Mutations in a minibinder against small ribosomal subunit protein bS6

The starting design is a helical minibinder of 83 residues that lies against the strands and neighbouring loops of its target, small ribosomal subunit protein bS6. All structures and outcomes here are computed predictions, untested by experiment.

Target sequence: MRSYEIMFAINPQLEDKELDSLLDKVKKLITEAKGEITKTNKWGKRKLAYEIKDFTDAIYVVLNFSVDEKIIAELERVIKLEERVIRYLLTLKDKEKIQNKDS

Starting design: QFYFLEQLKSLVEDAEQSEDLDDVRQFALAVRMIGLDALDELEKLEREGEESEEVLREAREAVENAMELAQAAVERREREAAQ

A model of the two together, with the target as the first chain:
Amino acid sequence: MRSYEIMFAINPQLEDKELDSLLDKVKKLITEAKGEITKTNKWGKRKLAYEIKDFTDAIYVVLNFSVDEKIIAELERVIKLEERVIRYLLTLKDKEKIQNKDS
Amino acid sequence: QFYFLEQLKSLVEDAEQSEDLDDVRQFALAVRMIGLDALDELEKLEREGEESEEVLREAREAVENAMELAQAAVERREREAAQ
């Protein structure tokens, strides 16, 4: 069980209901795998670094969650197939202390 | 010249000024996402010969520096939180 942070850049043309539905799809994968959603932060619309798929901006959302690391590959697979997600970046949020001691 | 440079600078400032570790991490995550996309775009421009090599080098250095500064802000706040 590890803590993660993911930022999404999402199609800026989604209405609030569509955005919530997309986020719920992602959250469901986590909760069905016995993970926990700890924070959802909608940053709102921001410019992309360059034009991607004819978009110059995106809706940015940050999701904090914990889940067994074995689930991450499936989560990324689902996100990569989601056409409404322009970009995402997943990082390990907290670092557990390394347990390989030489003593 | 590049919109992402101003955007990255603003996010780095936000990360450096934030007192909340979660906020600093979120700003740094944004810097990294935007920075990686910017480096991909700069690489594409270089291959296509769309900009001078000097302009691209300076932009790449600015992007990498922003990412480094944001990561340093995270590490500083993490050290403070561990005190």

The binder's second helix makes most of the contacts. Its Q26 hydrogen bonds to target N41 and W43, while its L29, A30 and M33 gather around target M7. Toward one end of this helix, binder D22 forms a salt bridge with target K93, and toward the other, binder E41 meets target Y50. From the first helix, binder F4, Q7 and L11 reach target A49, K47 and W43, respectively.

1. Problem: Binder Q7, in the first helix, hydrogen bonds to the backbone of target K47. Does Q7→M hurt binding? Solution: Yes, predicted binding is worse than for the starting design, and Q7 stays. The mutant cannot be placed reliably on the target. Methionine has no amide to make the hydrogen bond, which may explain the loss.

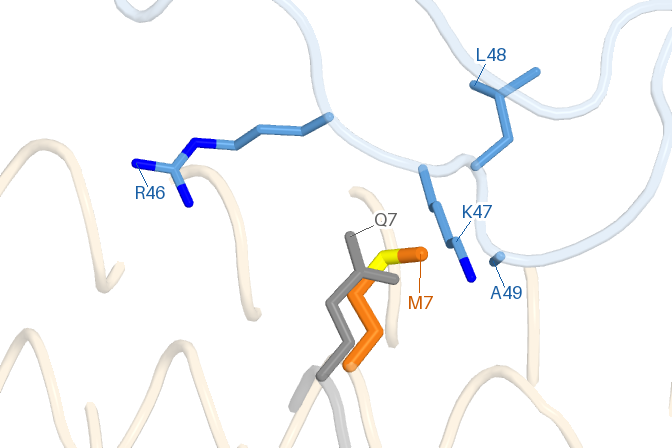
Q7→M beside target R46, K47, L48 and A49, with the old side chain in gray, the new one in orange and target residues in blue. Only one of the repeated predictions is pictured each time, with dashes for its possible hydrogen bonds; the discussion ignores those that don't recur across predictions.

2. Problem: Binder M33, in the second helix, nestles among target M7, Y60, R87, Y88 and L89. Evaluate M33→W against the best design so far. Solution: The mutant is predicted to fall far short, so M33 is kept. No dependable bound arrangement emerges. A rigid indole is probably too bulky for a space that a slender, flexible methionine can follow.

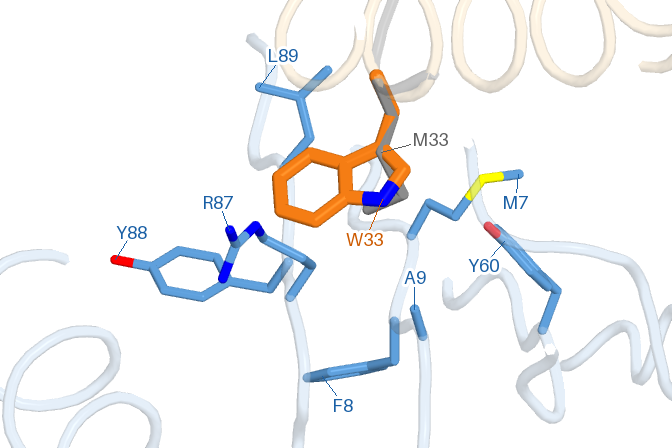
M33→W laid onto the earlier design's pose, among target M7, Y60, R87, Y88 and L89.

3. Problem: Binder L29, a turn before M33, rests on target E5, M7 and L89. Does L29→F compromise recognition of the target? Solution: Yes, predicted recognition suffers, and leucine remains. The modelled complex is uncertain. Phenylalanine is also hydrophobic, so the likely difficulty is fitting its larger, flat ring against the strands.

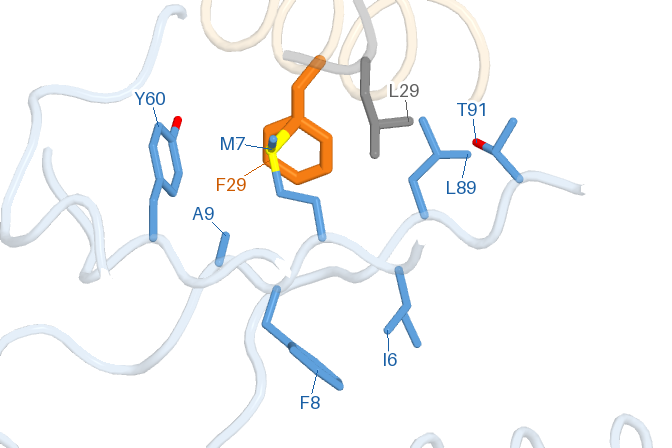
L29→F with target M7, Y60, L89 and T91.

4. Problem: Binder D40, in the second helix, only grazes target Y50. Does D40→H hurt binding? Solution: Yes, binding is expected to weaken, and the mutation is dropped. The mutant has no well-defined position on the target. The faint original contact does not explain this, though losing a negative charge could matter.

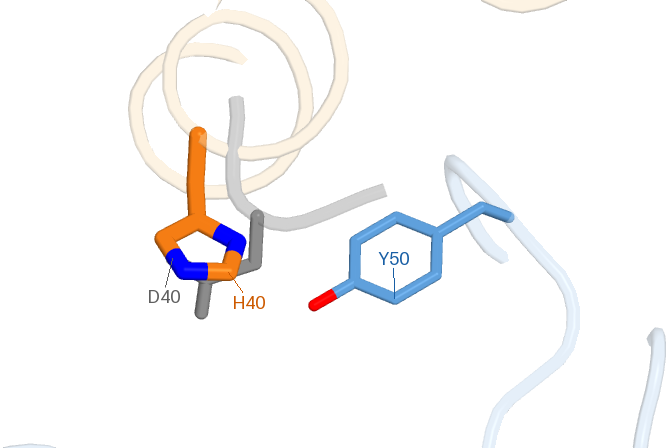
D40→H near target Y50.

5. Problem: Binder E41, in the second helix, lies against Y50 in a target loop. Evaluate how E41→Y compares with the best design so far. Solution: It is predicted to do far better, and Y41 is carried forward. The new side chain also lies against target Y50. An aromatic ring plausibly offers that tyrosine a broader, more compatible surface than a charged glutamate does.

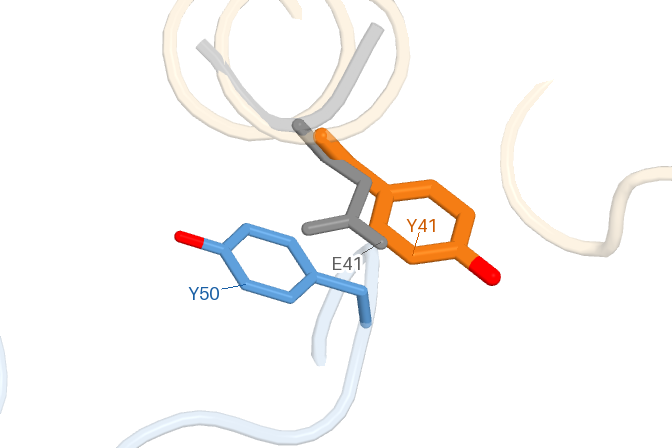
E41→Y beside target Y50.

6. Problem: Binder A38, in the second helix, makes only glancing contact with target A49. Does A38→L compromise recognition? Solution: Yes, predicted recognition is far poorer, so A38 stays. No trustworthy placement is found for the mutant. There may be too little room for leucine where the helix passes the target loop.

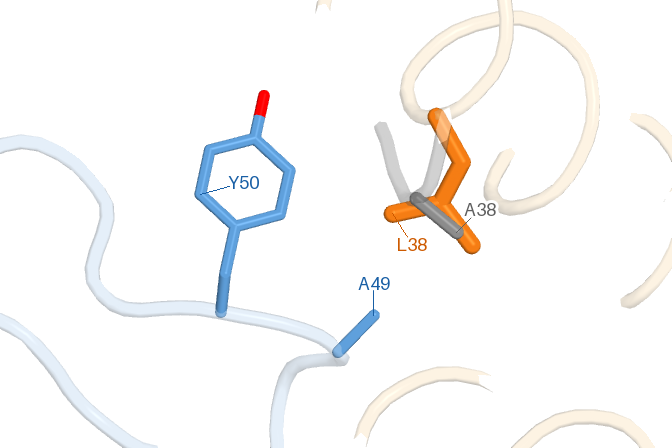
A38→L near target A49 and Y50.

7. Problem: Binder F27, in the second helix, leans on target W43. Does F27→V hurt binding? Solution: No, predicted binding is essentially unchanged, and the best design so far keeps F27. Valine still contacts target W43, which suggests that a smaller hydrophobic group can serve here in place of a ring.

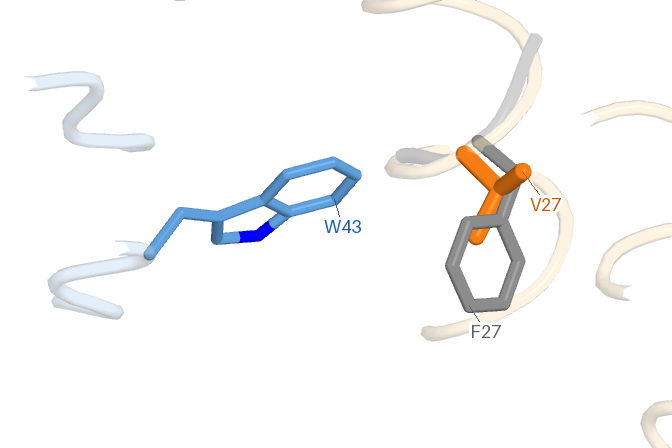
F27→V beside target W43.

8. Problem: Binder K44, farther along the second helix, has no lasting contact with the target. Evaluate K44→I against the best design so far. Solution: The mutant is predicted to outperform it, and I44 is carried forward with Y41. Isoleucine makes no consistent contact in this mutant either, so the contacts leave the gain unexplained.

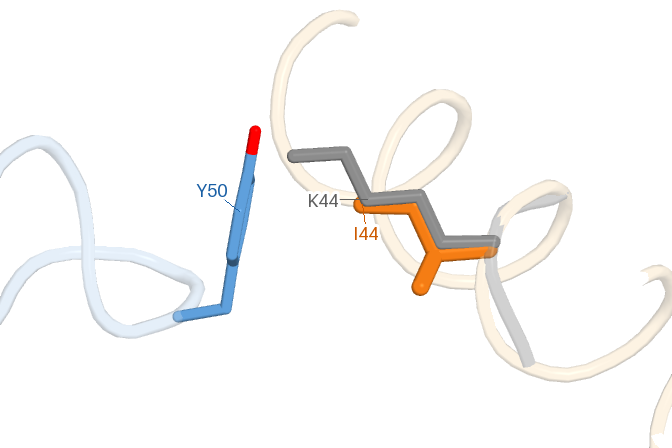
K44→I shown with target Y50.

9. Problem: Binder Y41 rests against target Y50. Does Y41→L compromise recognition? Solution: Yes, computed recognition drops sharply, and tyrosine is retained. Leucine still meets target Y50, so simply putting a hydrophobic group there appears insufficient. Its branched shape may suit the target ring less well than a flat side chain does.

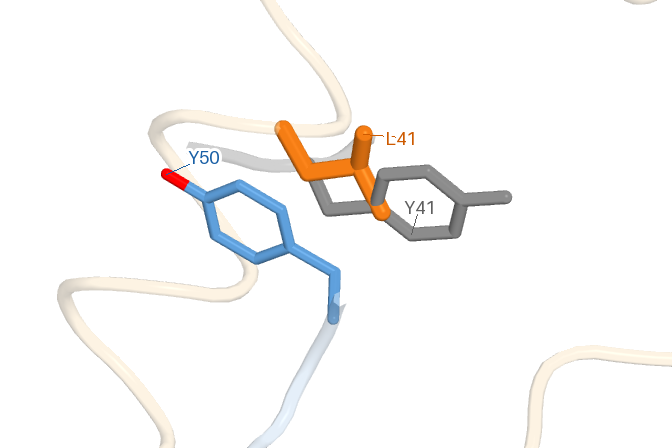
Y41→L beside target Y50.

10. Problem: Y41→G removes the binder side chain that lies on target Y50. Does it hurt binding? Solution: No, predicted binding is about the same, and Y41 stays in the best design so far. Glycine hardly reaches target Y50, but binder D40 now contacts that ring and forms a salt bridge with target R87, while binder M33 gains contact with target Y60. These contacts may make up for the missing tyrosine.

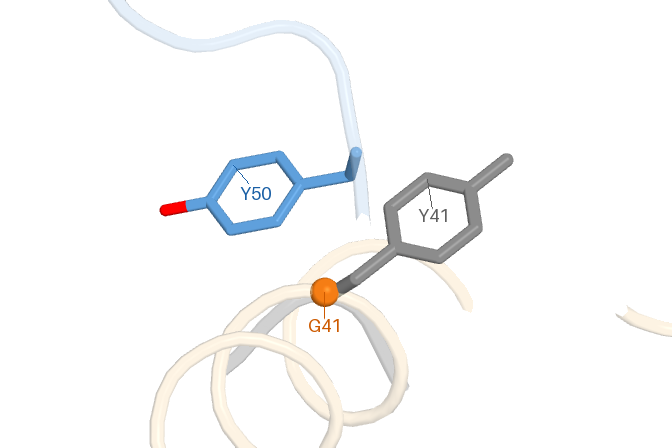
Y41→G beside target Y50.

11. Problem: Binder D37, in the second helix, touches target Y50 and R87 and forms a salt bridge with the latter. Evaluate D37→Q against the best design so far. Solution: The mutant is predicted to do better, and Q37 joins Y41 and I44. Glutamine hydrogen bonds to the backbone of target A49 and sits against target A49 and I52. Binder M33 also gains contact with target Y60, and binder I44 with target Y50. The longer, neutral side chain seems to engage the loop well enough to outweigh the lost salt bridge.

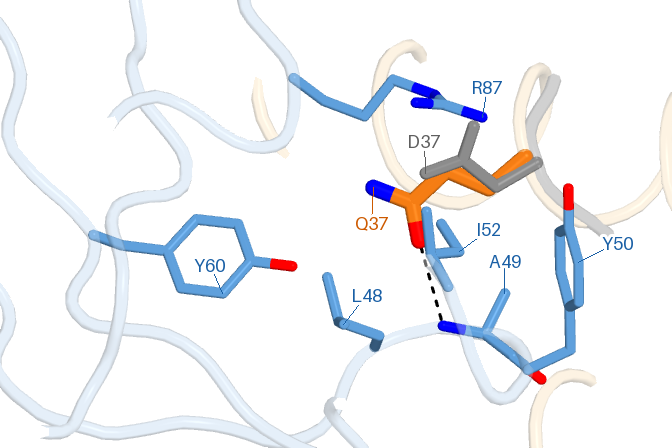
D37→Q among target A49, Y50, I52, Y60 and R87.

12. Problem: Binder L29 contacts target E5, M7 and L89. Does L29→K compromise recognition? Solution: Yes, the predicted loss is large, and L29 is kept. The mutant's position on the target is unresolved. Although lysine could in principle pair with target E5, burying its charge beside target M7 and L89 probably costs more than such a pairing returns.

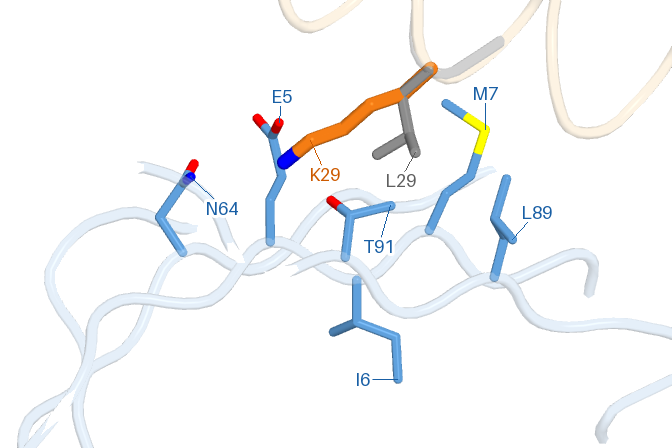
L29→K laid onto the earlier design's pose, with target E5, M7, N64, L89 and T91.

13. Problem: Binder A30, in the second helix, tucks against target M7 and W43. Does A30→S hurt binding? Solution: Yes, binding is predicted to be far worse, so alanine stays. Serine touches target W43 but no longer target M7. Binder L29 picks up target V62, but binder D22 and R25 lose their contacts with target K93, and binder I44 leaves target Y50. A hydroxyl in this nonpolar spot may shift the seating of the whole helix.

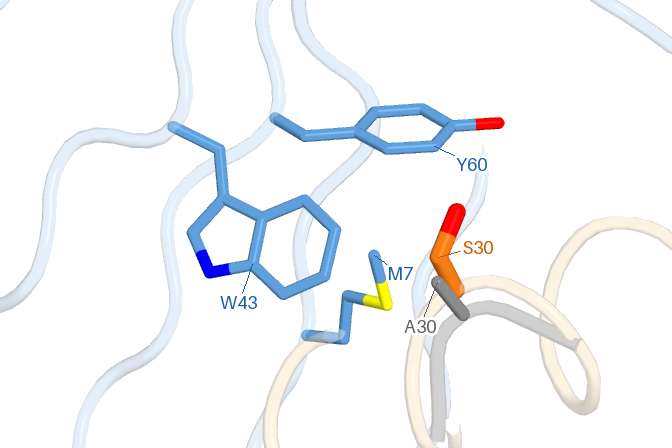
A30→S among target M7, W43 and Y60.

14. Problem: Binder I34, in the second helix, lightly brushes target K47, A49 and Y60. Evaluate how I34→W compares with the best design so far. Solution: It is predicted to underperform, and I34 remains. Tryptophan settles against target A49, but the hydrogen bond from binder Q7 to the backbone of target K47 disappears. The large ring may gain its contact by nudging the first helix aside.

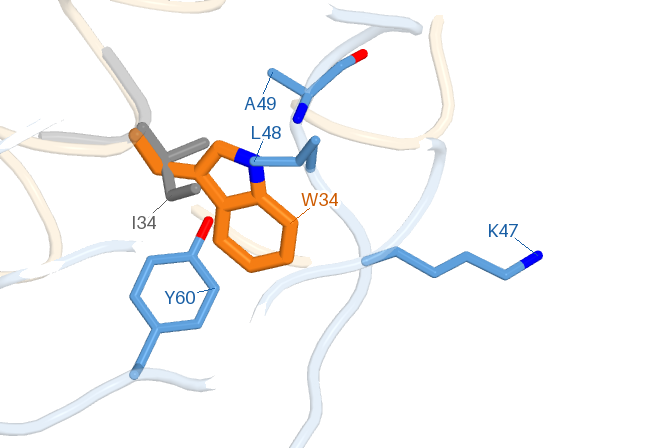
I34→W with target K47, L48, A49 and Y60.

15. Problem: The methyl group of binder A30 meets target M7 and W43. Does A30→K compromise recognition? Solution: Yes, modelled recognition is far worse, and A30 is retained. No reliable complex is obtained. Lysine brings both length and charge, and together with the serine result this suggests a site that favors a small, nonpolar side chain.

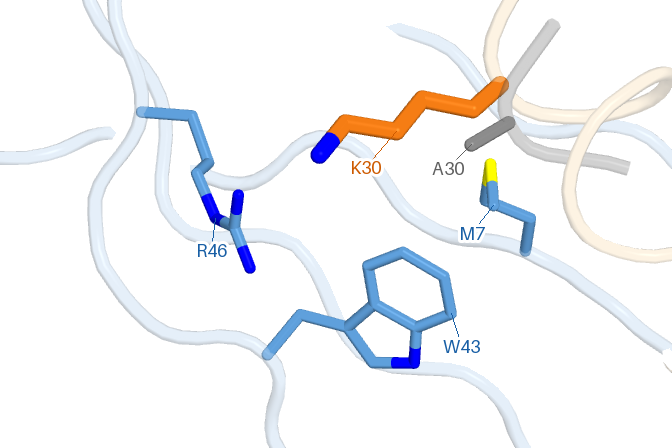
A30→K near target M7, W43 and R46.

16. Problem: In the best design so far, binder I44 touches target Y50. Does I44→V hurt binding? Solution: Yes, predicted binding weakens, and isoleucine stays. Valine keeps no regular contact with the target. Being one carbon smaller, it probably falls short of the ring.

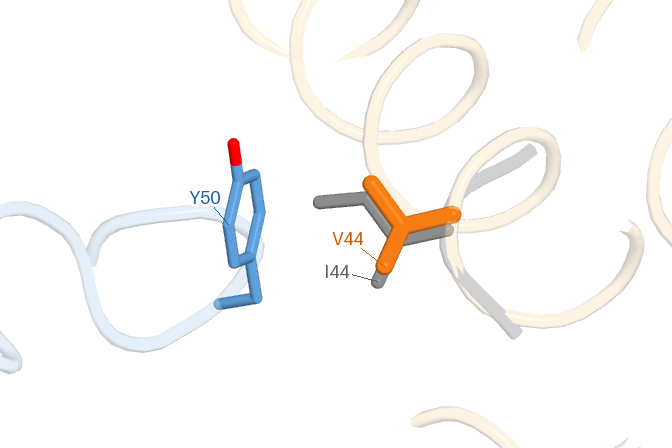
I44→V near target Y50.

17. Problem: Binder Y41 shares target Y50 with binder I44. Evaluate Y41→I against the best design so far. Solution: The mutant is predicted to do far worse, so Y41 is kept. Isoleucine still contacts target Y50, and binder Q37 now does too, but binder I44 loses that contact. As with leucine, a branched aliphatic side chain may meet the ring in a way that seats this end of the helix poorly.

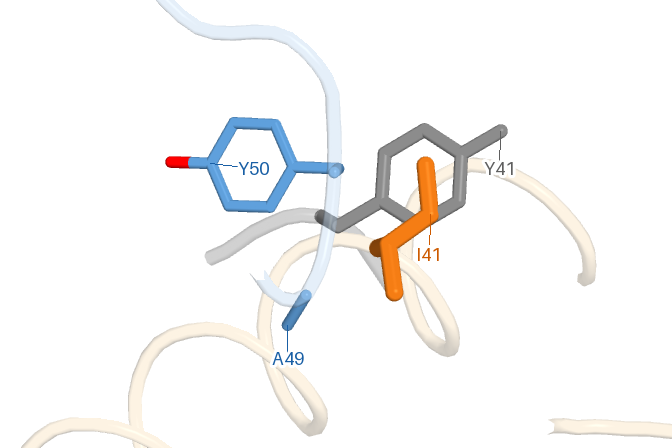
Y41→I beside target A49 and Y50.

The best design overall is mutant 11, which carries D37→Q, E41→Y and K44→I. It is predicted to be far better than the starting design, and its interface is modelled with confidence.

Final design: QFYFLEQLKSLVEDAEQSEDLDDVRQFALAVRMIGLQALDYLEILEREGEESEEVLREAREAVENAMELAQAAVERREREAAQ

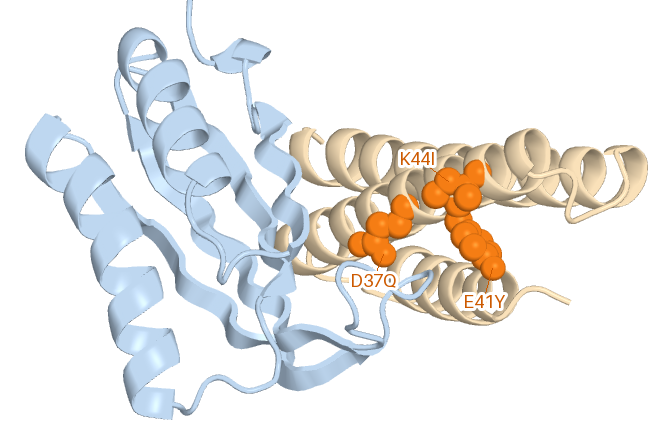
The whole final complex, with the target in pale blue, the binder in pale orange and the side chains from D37→Q, E41→Y and K44→I as orange spheres.

Against the target's strands, the predictions favor a closely fitted nonpolar core: leucine at binder position 29, alanine at 30 and methionine at 33, together covering target M7, W43, Y60 and L89. Binder position 27 is more forgiving, accepting phenylalanine or valine. Binder Q26 and D22 add polar contacts in the final model, though no mutant tests them.

Along the target stretch from K47 to I52, the predictions favor glutamines at binder positions 7 and 37 that hydrogen bond to the backbone. Beside target Y50 they favor isoleucine at binder position 44 and tyrosine at 41, although glycine at 41 does about as well in the one background tried.

They argue against polarity or charge at binder position 30, lysine at 29, larger aromatic side chains at 29, 33 and 34, leucine at 38, histidine at 40, and glutamate or branched aliphatic side chains at 41. Across this surface, a matching shape appears to count for more than added hydrophobic bulk.